Researcher: This site on the head-to-tail stopper protein mixes exposed hydrophobic side chains with acidic and basic ones. How does an antibody Fv cover the oily parts while accommodating the charges?

The target sequence is MERIDEDTVTFVKIGKGGRSDRGIPQAVEESSEDVEWCSFQPLGVHYHVTDVSLPDATDRCLAPPVPAAIECKAGDKLTFHGVSHLVLGVRDHWDKGKLQHLTVITKRWEQ

The starting Fv is VH: DVQLQESGPSLVKPSQTLSLTCSVTGDSISNKWWSWIRKFPGNRLEYMGFVSDQGDADYNPSLKSRISITRDTSKNQYYLDLNSVTTEDTATYYCANVSNEYWGQGTLVTVSA VL: DIVLTQSPATLSVTPGNSVSLSCRASQSVGKQFHWYQQKSHESPRLLIKYASTLMSGIPSRFSGSGSGTDFTLSINSVETEDFGMYFCQQRGSLPWTFGGGTKLEIK

Predicted complex (target, then binder):
Amino acid sequence: MERIDEDTVTFVKIGKGGRSDRGIPQAVEESSEDVEWCSFQPLGVHYHVTDVSLPDATDRCLAPPVPAAIECKAGDKLTFHGVSHLVLGVRDHWDKGKLQHLTVITKRWEQ
Amino acid sequence: DVQLQESGPSLVKPSQTLSLTCSVTGDSISNKWWSWIRKFPGNRLEYMGFVSDQGDADYNPSLKSRISITRDTSKNQYYLDLNSVTTEDTATYYCANVSNEYWGQGTLVTVSA
Amino acid sequence: DIVLTQSPATLSVTPGNSVSLSCRASQSVGKQFHWYQQKSHESPRLLIKYASTLMSGIPSRFSGSGSGTDFTLSINSVETEDFGMYFCQQRGSLPWTFGGGTKLEIK
Repeated sequence: MERIDEDTVTFVKIGKGGRSDRGIPQAVEESSEDVEWCSFQPLGVHYHVTDVSLPDATDRCLAPPVPAAIECKAGDKLTFHGVSHLVLGVRDHWDKGKLQHLTVITKRWEQ
Repeated sequence: DVQLQESGPSLVKPSQTLSLTCSVTGDSISNKWWSWIRKFPGNRLEYMGFVSDQGDADYNPSLKSRISITRDTSKNQYYLDLNSVTTEDTATYYCANVSNEYWGQGTLVTVSA
Repeated sequence: DIVLTQSPATLSVTPGNSVSLSCRASQSVGKQFHWYQQKSHESPRLLIKYASTLMSGIPSRFSGSGSGTDFTLSINSVETEDFGMYFCQQRGSLPWTFGGGTKLEIK
């Protein structure tokens, strides 16, 4: 069992196919999966954000290389301790031709 | 609406390279991670490896020296190359996305002199 | 590599009865564990992901349980369309591995 830390984070795929009663496009939850052994970490003032295209980032989730994390993309949602987080981007980490983990960059989901 | 279809030879001679193509429709291959799985006679399944949405690949260590998974985004296809095959590589080969939610039909490849 | 042992190898059942299929992992995989069905002349079909989450379109008579090393697929009131092969898979540690399968057949 590959293990980064002890956090369980819910990965939620968000689709584009929903419409409101007025025909306005809206996001819909397509599926969700719990991913164990993650590390969910706040990005504080002492953390360096290495990608300036993600200036709104507030948190990151390091996830083991399972399909839910591998297929996670910007616009999806993570849920951790009852709080929703918008996925801003995902980075895959490789060591000598082997996938080691995924880092999911997030911000608080505002509704 | 994602559909996958395997293609390639059904018969390969020992010591040669087995080469298969997976054609993907209904999505760009750059939007997902893609895998190859094979099923041997006797119903044993083996996860062979996968290729990322950026072209990086992870291979089952049992195949590492013989396997290559690559892609061509302009054709929306990804490929399996398995070198130095033996009769023990006779199997039905499947392409699938990495979560194994979408599968091709499978193609039987027989390795025989 | 994590070895998955499925039992029994063959399970004979009369339609309408309920069955349970077992899969045991050589090391803990948490809930990183899937179940697949494969009928004759078809590709494998993902039934249950993460030990217990039923895929969209799969009948509610299927359910999964377990965590760690011991996992169970249950089929309540088996129907004739359910006969075929069932495979477990762990996705907790690379390389991902499958069990040897259980054949569900008519009694």

Modeller: All the structures and binding outcomes here are computed, and none is measured. Numbering runs sequentially along each chain, not by an antibody scheme. At the start, the heavy chain meets the target's I70, E71, D92, W94, K98 and L99, while the light chain lies along P65 to I70 and reaches E33. Each variant is compared with its parent, the best design so far.

Researcher: What does light-chain Y to M at position 50 do to binding?

Modeller: It greatly strengthens predicted binding, and this variant becomes the parent. In CDR-L2, the tyrosine rests against the target's E33 and A68 and hydrogen-bonds to the A68 backbone. Methionine keeps only the E33 contact. A flexible side chain may fit more easily than a rigid ring, but the contacts alone don't explain the gain.

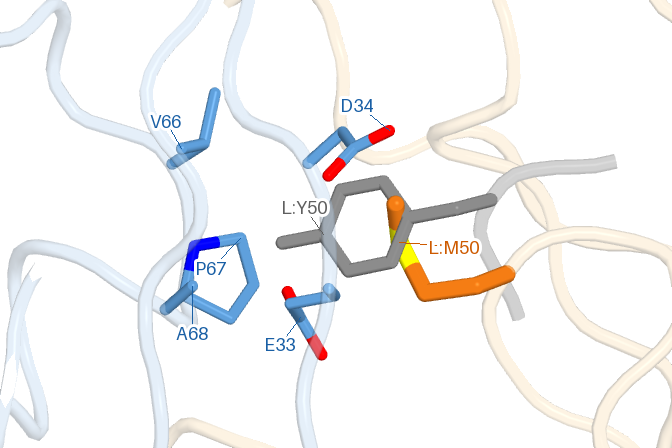
Light-chain Y to M at position 50 beside the target's E33 and A68, with the old side chain gray, the new one orange and target residues blue. Here and below, any dashes link polar atoms that lie close in one sampled model; the text goes by what most predictions agree on, which may be fewer bonds.

Researcher: Does heavy-chain D to Q at position 56, with light-chain F to L at position 33, give better affinity than the parent has?

Modeller: Yes, better predicted affinity, and both edits carry forward. The CDR-H2 aspartate sits close to the target's D92, acid beside acid. Glutamine removes that pairing and still touches the target's W94. Light-chain position 33 has no steady target contact either way, while heavy-chain V98 gains one with I70. Relief of repulsion is plausible, but neither edit can be credited alone.

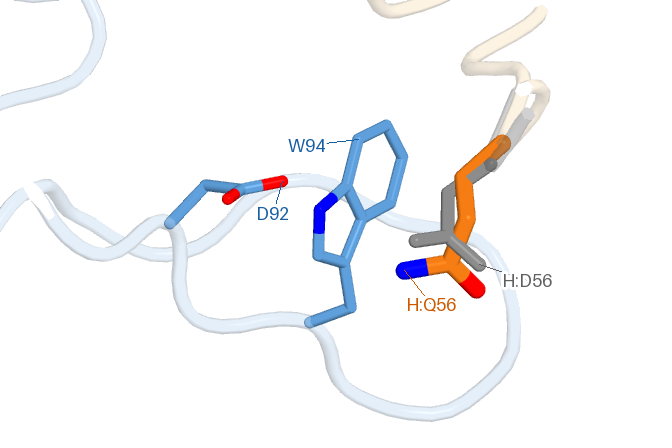
Heavy-chain D to Q at position 56, with the target's D92 and W94.

Researcher: Does binding survive light-chain G to T at position 92 intact?

Modeller: Yes, it is predicted to stay about the same, so the parent stays. This CDR-L3 glycine only grazes the target's M1, E2 and V66, and threonine makes no lasting contact. Elsewhere, heavy-chain N31 gains a backbone hydrogen bond to the target's K73, and heavy-chain D58 loses its contact with K98.

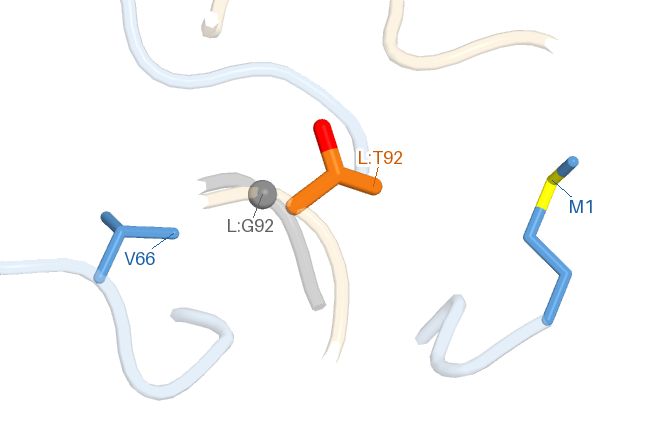
Light-chain G to T at position 92, with the target's M1 and V66.

Researcher: Is it correct to say that light-chain S to E at position 93 outperforms the parent?

Modeller: No, it underperforms in the prediction and is dropped. Both serine and glutamate merely brush the target's M1 from CDR-L3. The new charge finds no partner, but the contacts show no clear cause for the loss.

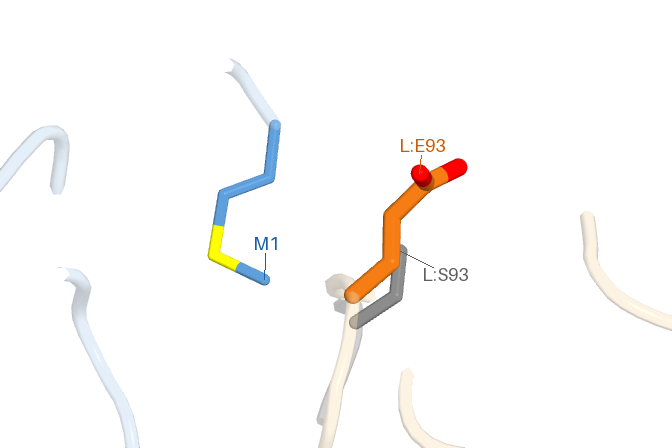
Light-chain S to E at position 93, with the target's M1.

Researcher: What does heavy-chain W to I at position 33 do to binding?

Modeller: It weakens modelled binding, so tryptophan stays. From CDR-H1, its broad ring spans the target's I70, D92, W94 and L99, whereas isoleucine reaches only I70 and E71. Heavy-chain F50 shifts from L99 to I70, other heavy-chain contacts with K98 and I70 disappear, and the light chain gains hydrogen bonds to S32 and E36. Being hydrophobic is apparently not enough without the reach to cover this patch.

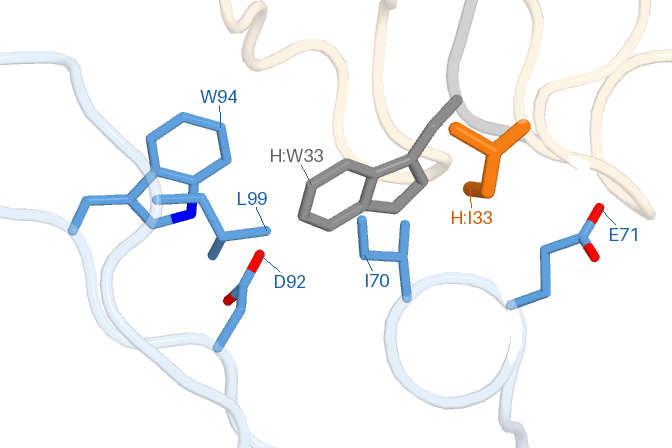
Heavy-chain W to I at position 33, with the target's I70, E71, D92, W94 and L99.

Researcher: Does heavy-chain W to H at position 33 give better affinity than the parent has?

Modeller: No, far poorer predicted affinity, and it is discarded. Histidine touches the target's I70 and E71 and hydrogen-bonds to the I70 backbone, but gives up D92, W94 and L99. Heavy-chain V98 also moves from I70 and E71 to P67. A small polar ring seems a poor replacement for tryptophan's surface, even with an added hydrogen bond.

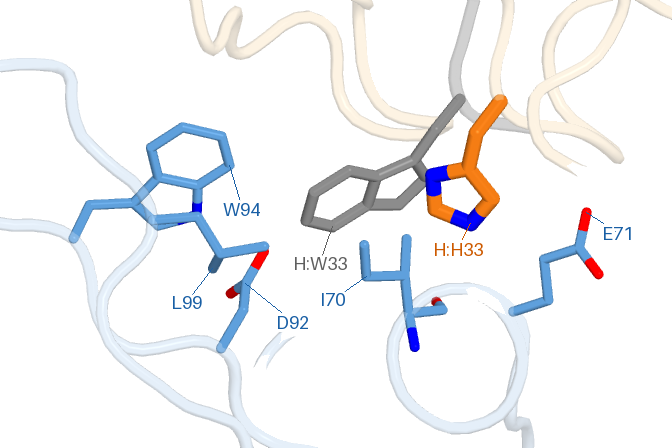
Heavy-chain W to H at position 33, with the target's I70, E71, D92, W94 and L99.

Researcher: Does binding survive heavy-chain W to F at position 33, with heavy-chain F to P at position 50, intact?

Modeller: No, it is predicted to weaken sharply, and neither edit is kept. Phenylalanine touches the same target residues as tryptophan, but proline at position 50 in CDR-H2 loses the contact with L99. Proline also lacks a backbone NH and could disturb the local fold. The smaller ring at 33, the proline or both may be responsible.

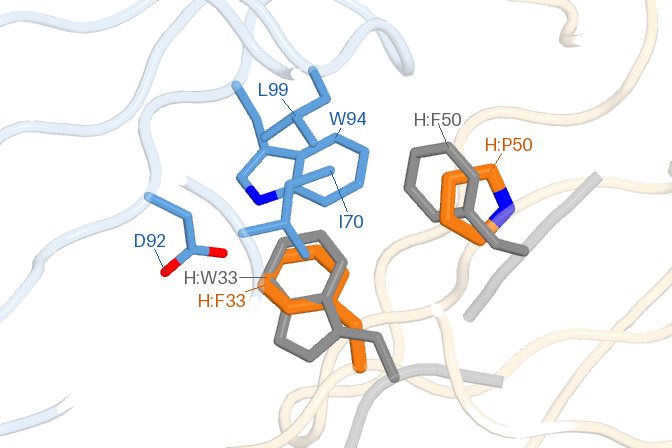
Heavy-chain W to F at position 33 and F to P at position 50, with the target's I70, D92, W94 and L99.

Researcher: Does the variant with light-chain W to Y at position 96 outperform the parent?

Modeller: No, predicted binding is on par, and the parent is unchanged. This CDR-L3 tryptophan lies against the target's P67 and I70. Tyrosine keeps P67, loses I70 and hydrogen-bonds to the P65 backbone, perhaps an even trade. Heavy-chain N31 and S99 also pick up contacts with the target's K73 and P67, respectively.

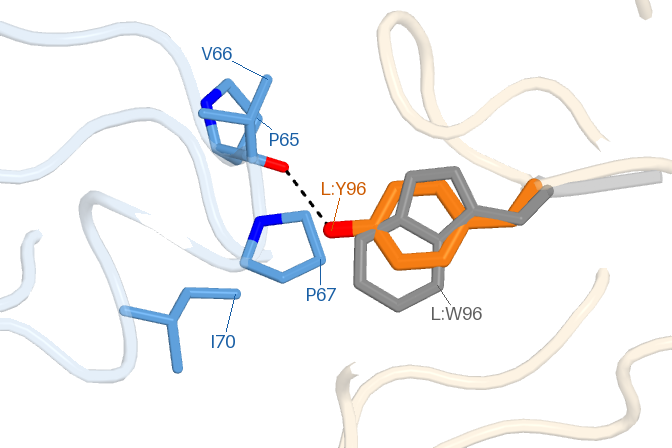
Light-chain W to Y at position 96, with the target's P65, P67 and I70.

Researcher: What does light-chain K to Y at position 49 do to binding?

Modeller: Predicted binding weakens, so lysine remains. Although it is a framework residue, it forms a salt bridge with the target's E33 in the parent. Tyrosine only skims S31 and E33, and losing the charge pair is the likely cost.

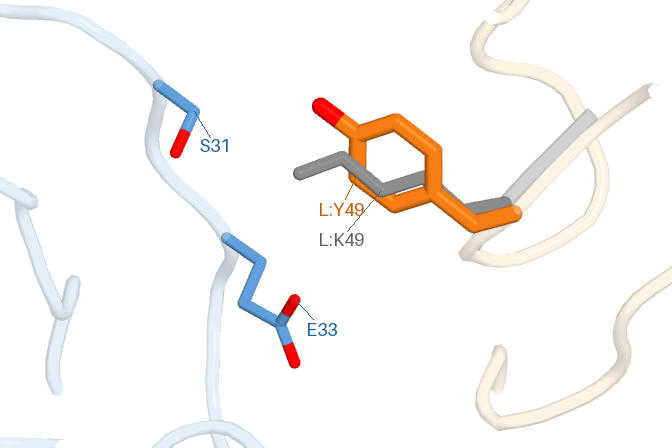
Light-chain K to Y at position 49, with the target's S31 and E33.

Researcher: Does light-chain V to I at position 29 give better affinity than the parent has?

Modeller: No, poorer computed affinity, and valine stays. Either side chain has only a glancing contact with the target's M1. The extra carbon might crowd CDR-L1 from within, but the interface contacts offer no explanation.

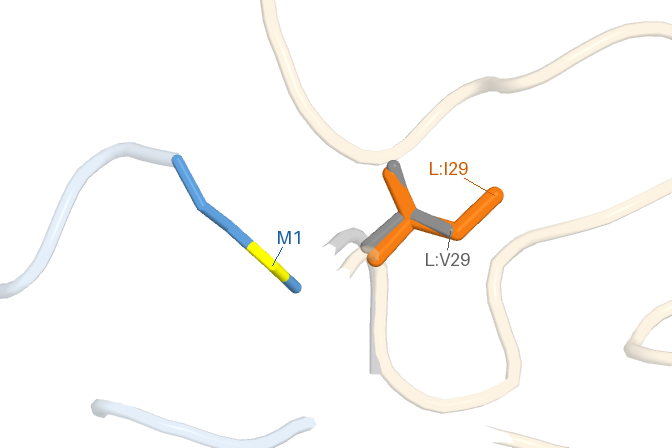
Light-chain V to I at position 29, with the target's M1.

Researcher: Does binding survive heavy-chain S to G at position 99, with light-chain L to V at position 94, intact?

Modeller: No, it weakens in the model, and both are set aside. The CDR-H3 serine hydrogen-bonds to the target's E71, which glycine does through its backbone instead. In CDR-L3, leucine sits against the target's P65, which the shorter valine hardly reaches. A looser loop or thinner packing could account for the loss, and this variant cannot separate them.

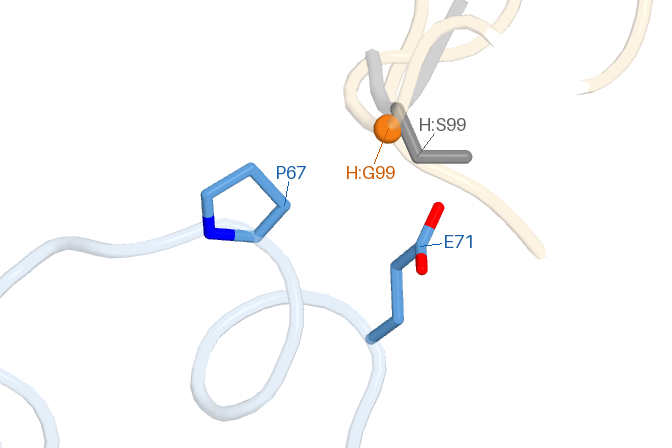
Heavy-chain S to G at position 99, with the target's P67 and E71.

Researcher: Is it correct that heavy-chain D to L at position 58 outperforms the parent?

Modeller: No, it is predicted to underperform by a wide margin, so aspartate stays. In CDR-H2, aspartate touches the target's W94 and K98 and hydrogen-bonds to the L99 backbone. Leucine touches all of these but cannot make that bond. A polar acceptor appears to matter here despite the oily neighbours, and a negative charge may also suit the nearby K98.

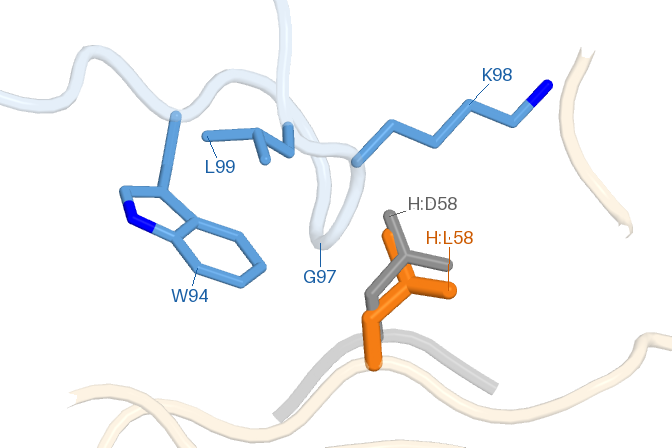
Heavy-chain D to L at position 58, with the target's W94, K98 and L99.

Researcher: What does heavy-chain S to F at position 52 do to binding?

Modeller: It severely weakens predicted binding and is rejected. This CDR-H2 serine lightly touches the target's D92 and W94. With phenylalanine, the model cannot place the Fv reliably, so its contacts are uncertain. There may simply be no room for a ring.

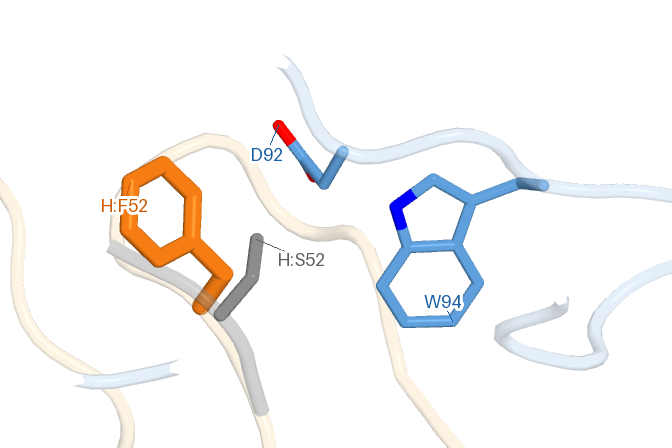
Heavy-chain S to F at position 52, laid onto the parent's pose, with the target's D92 and W94.

Researcher: Does heavy-chain A to Y at position 57, with heavy-chain D to M at position 58, give better affinity than the parent has?

Modeller: No, poorer predicted affinity, and the parent stands. Position 57 stays at the fringe of the target's W94 and G97 with either side chain. Methionine, like leucine, touches W94, K98 and L99 without the backbone hydrogen bond, and heavy-chain V98 loses I70. That fits a need for the bond, though the tyrosine's share is unknown.

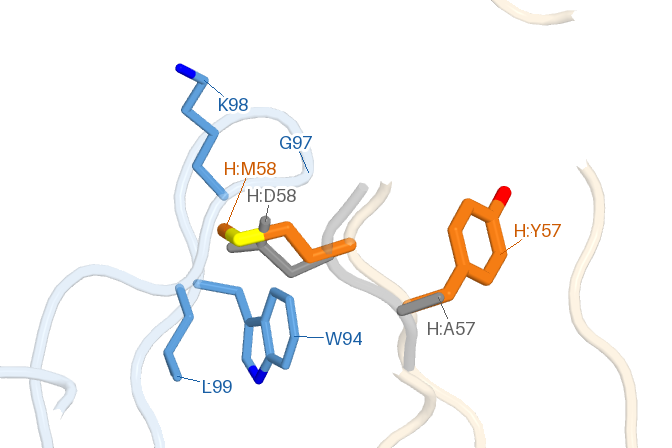
Heavy-chain A to Y at position 57 and D to M at position 58, with the target's W94, G97, K98 and L99.

Researcher: Does binding survive light-chain R to L at position 91 intact?

Modeller: Yes, and it is predicted to improve, making this the new parent. Both side chains lie against the target's P67 from CDR-L3, and leucine probably suits that nonpolar ring better because it brings no charge to bury. Heavy-chain S99 gains contact with P67, light-chain K49 adds packing against E33, and heavy-chain N31 makes a backbone hydrogen bond to K73.

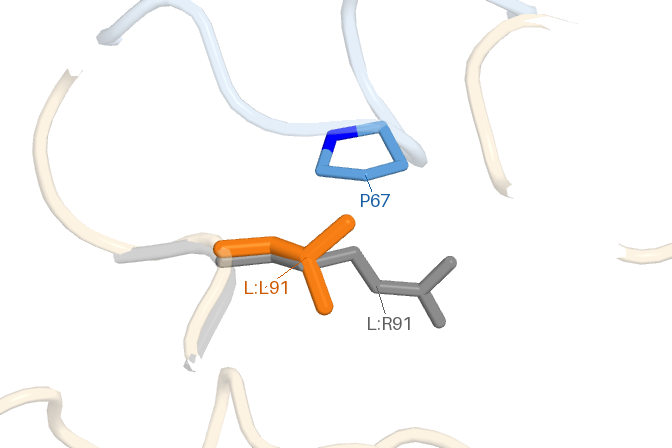
Light-chain R to L at position 91, with the target's P67.

Researcher: Does the variant with heavy-chain N to R at position 31 outperform the parent?

Modeller: No, modelled binding is on par, so asparagine stays. Arginine has no stable target contact, and the backbone hydrogen bond from CDR-H1 to the target's K73 disappears. That bond seems to contribute little.

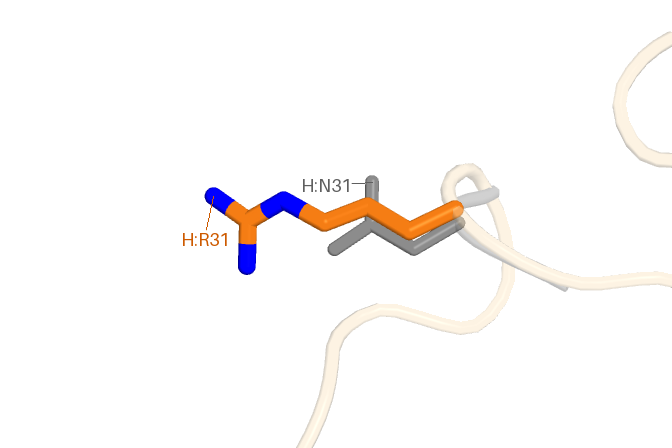
Heavy-chain N to R at position 31, with no target residue close enough to be drawn.

Researcher: Which design is best overall?

Modeller: The one with light-chain L33, M50 and L91 and heavy-chain Q56. Its predicted binding is far better than the start's, and the interface is modelled with confidence.

Its sequence is VH: DVQLQESGPSLVKPSQTLSLTCSVTGDSISNKWWSWIRKFPGNRLEYMGFVSDQGQADYNPSLKSRISITRDTSKNQYYLDLNSVTTEDTATYYCANVSNEYWGQGTLVTVSA VL: DIVLTQSPATLSVTPGNSVSLSCRASQSVGKQLHWYQQKSHESPRLLIKMASTLMSGIPSRFSGSGSGTDFTLSINSVETEDFGMYFCQQLGSLPWTFGGGTKLEIK

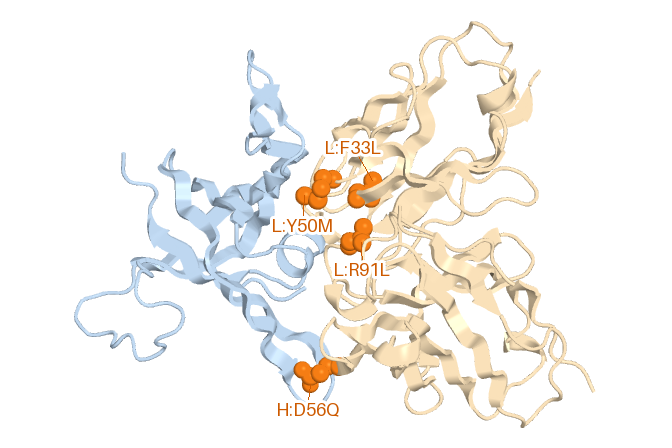
The final complex, with the target pale blue, the binder pale orange and side chains that differ from the start as orange spheres.

Researcher: What does this target want from a binder?

Modeller: The predictions favor broad nonpolar cover with well-placed polar partners. Over the target's I70, W94 and L99, they favor tryptophan at heavy-chain 33, supported by heavy-chain F50 and V98. Along P65 to P67, they favor leucines at light-chain 91 and 94 and an aromatic at 96, either tryptophan or tyrosine. Near the target's E33, they favor a positive charge at light-chain 49 and methionine over tyrosine at 50. Heavy-chain D58 supplies an acceptor for the L99 backbone, and heavy-chain S99 a donor for E71.

They disfavor a bulky ring at heavy-chain 52, hydrophobic replacements at heavy-chain 58, glutamate at light-chain 93 and isoleucine at light-chain 29. An acid beside the target's D92 is probably also best avoided, though that preference, like those for heavy-chain F50 and S99 and light-chain L94, rests on paired edits.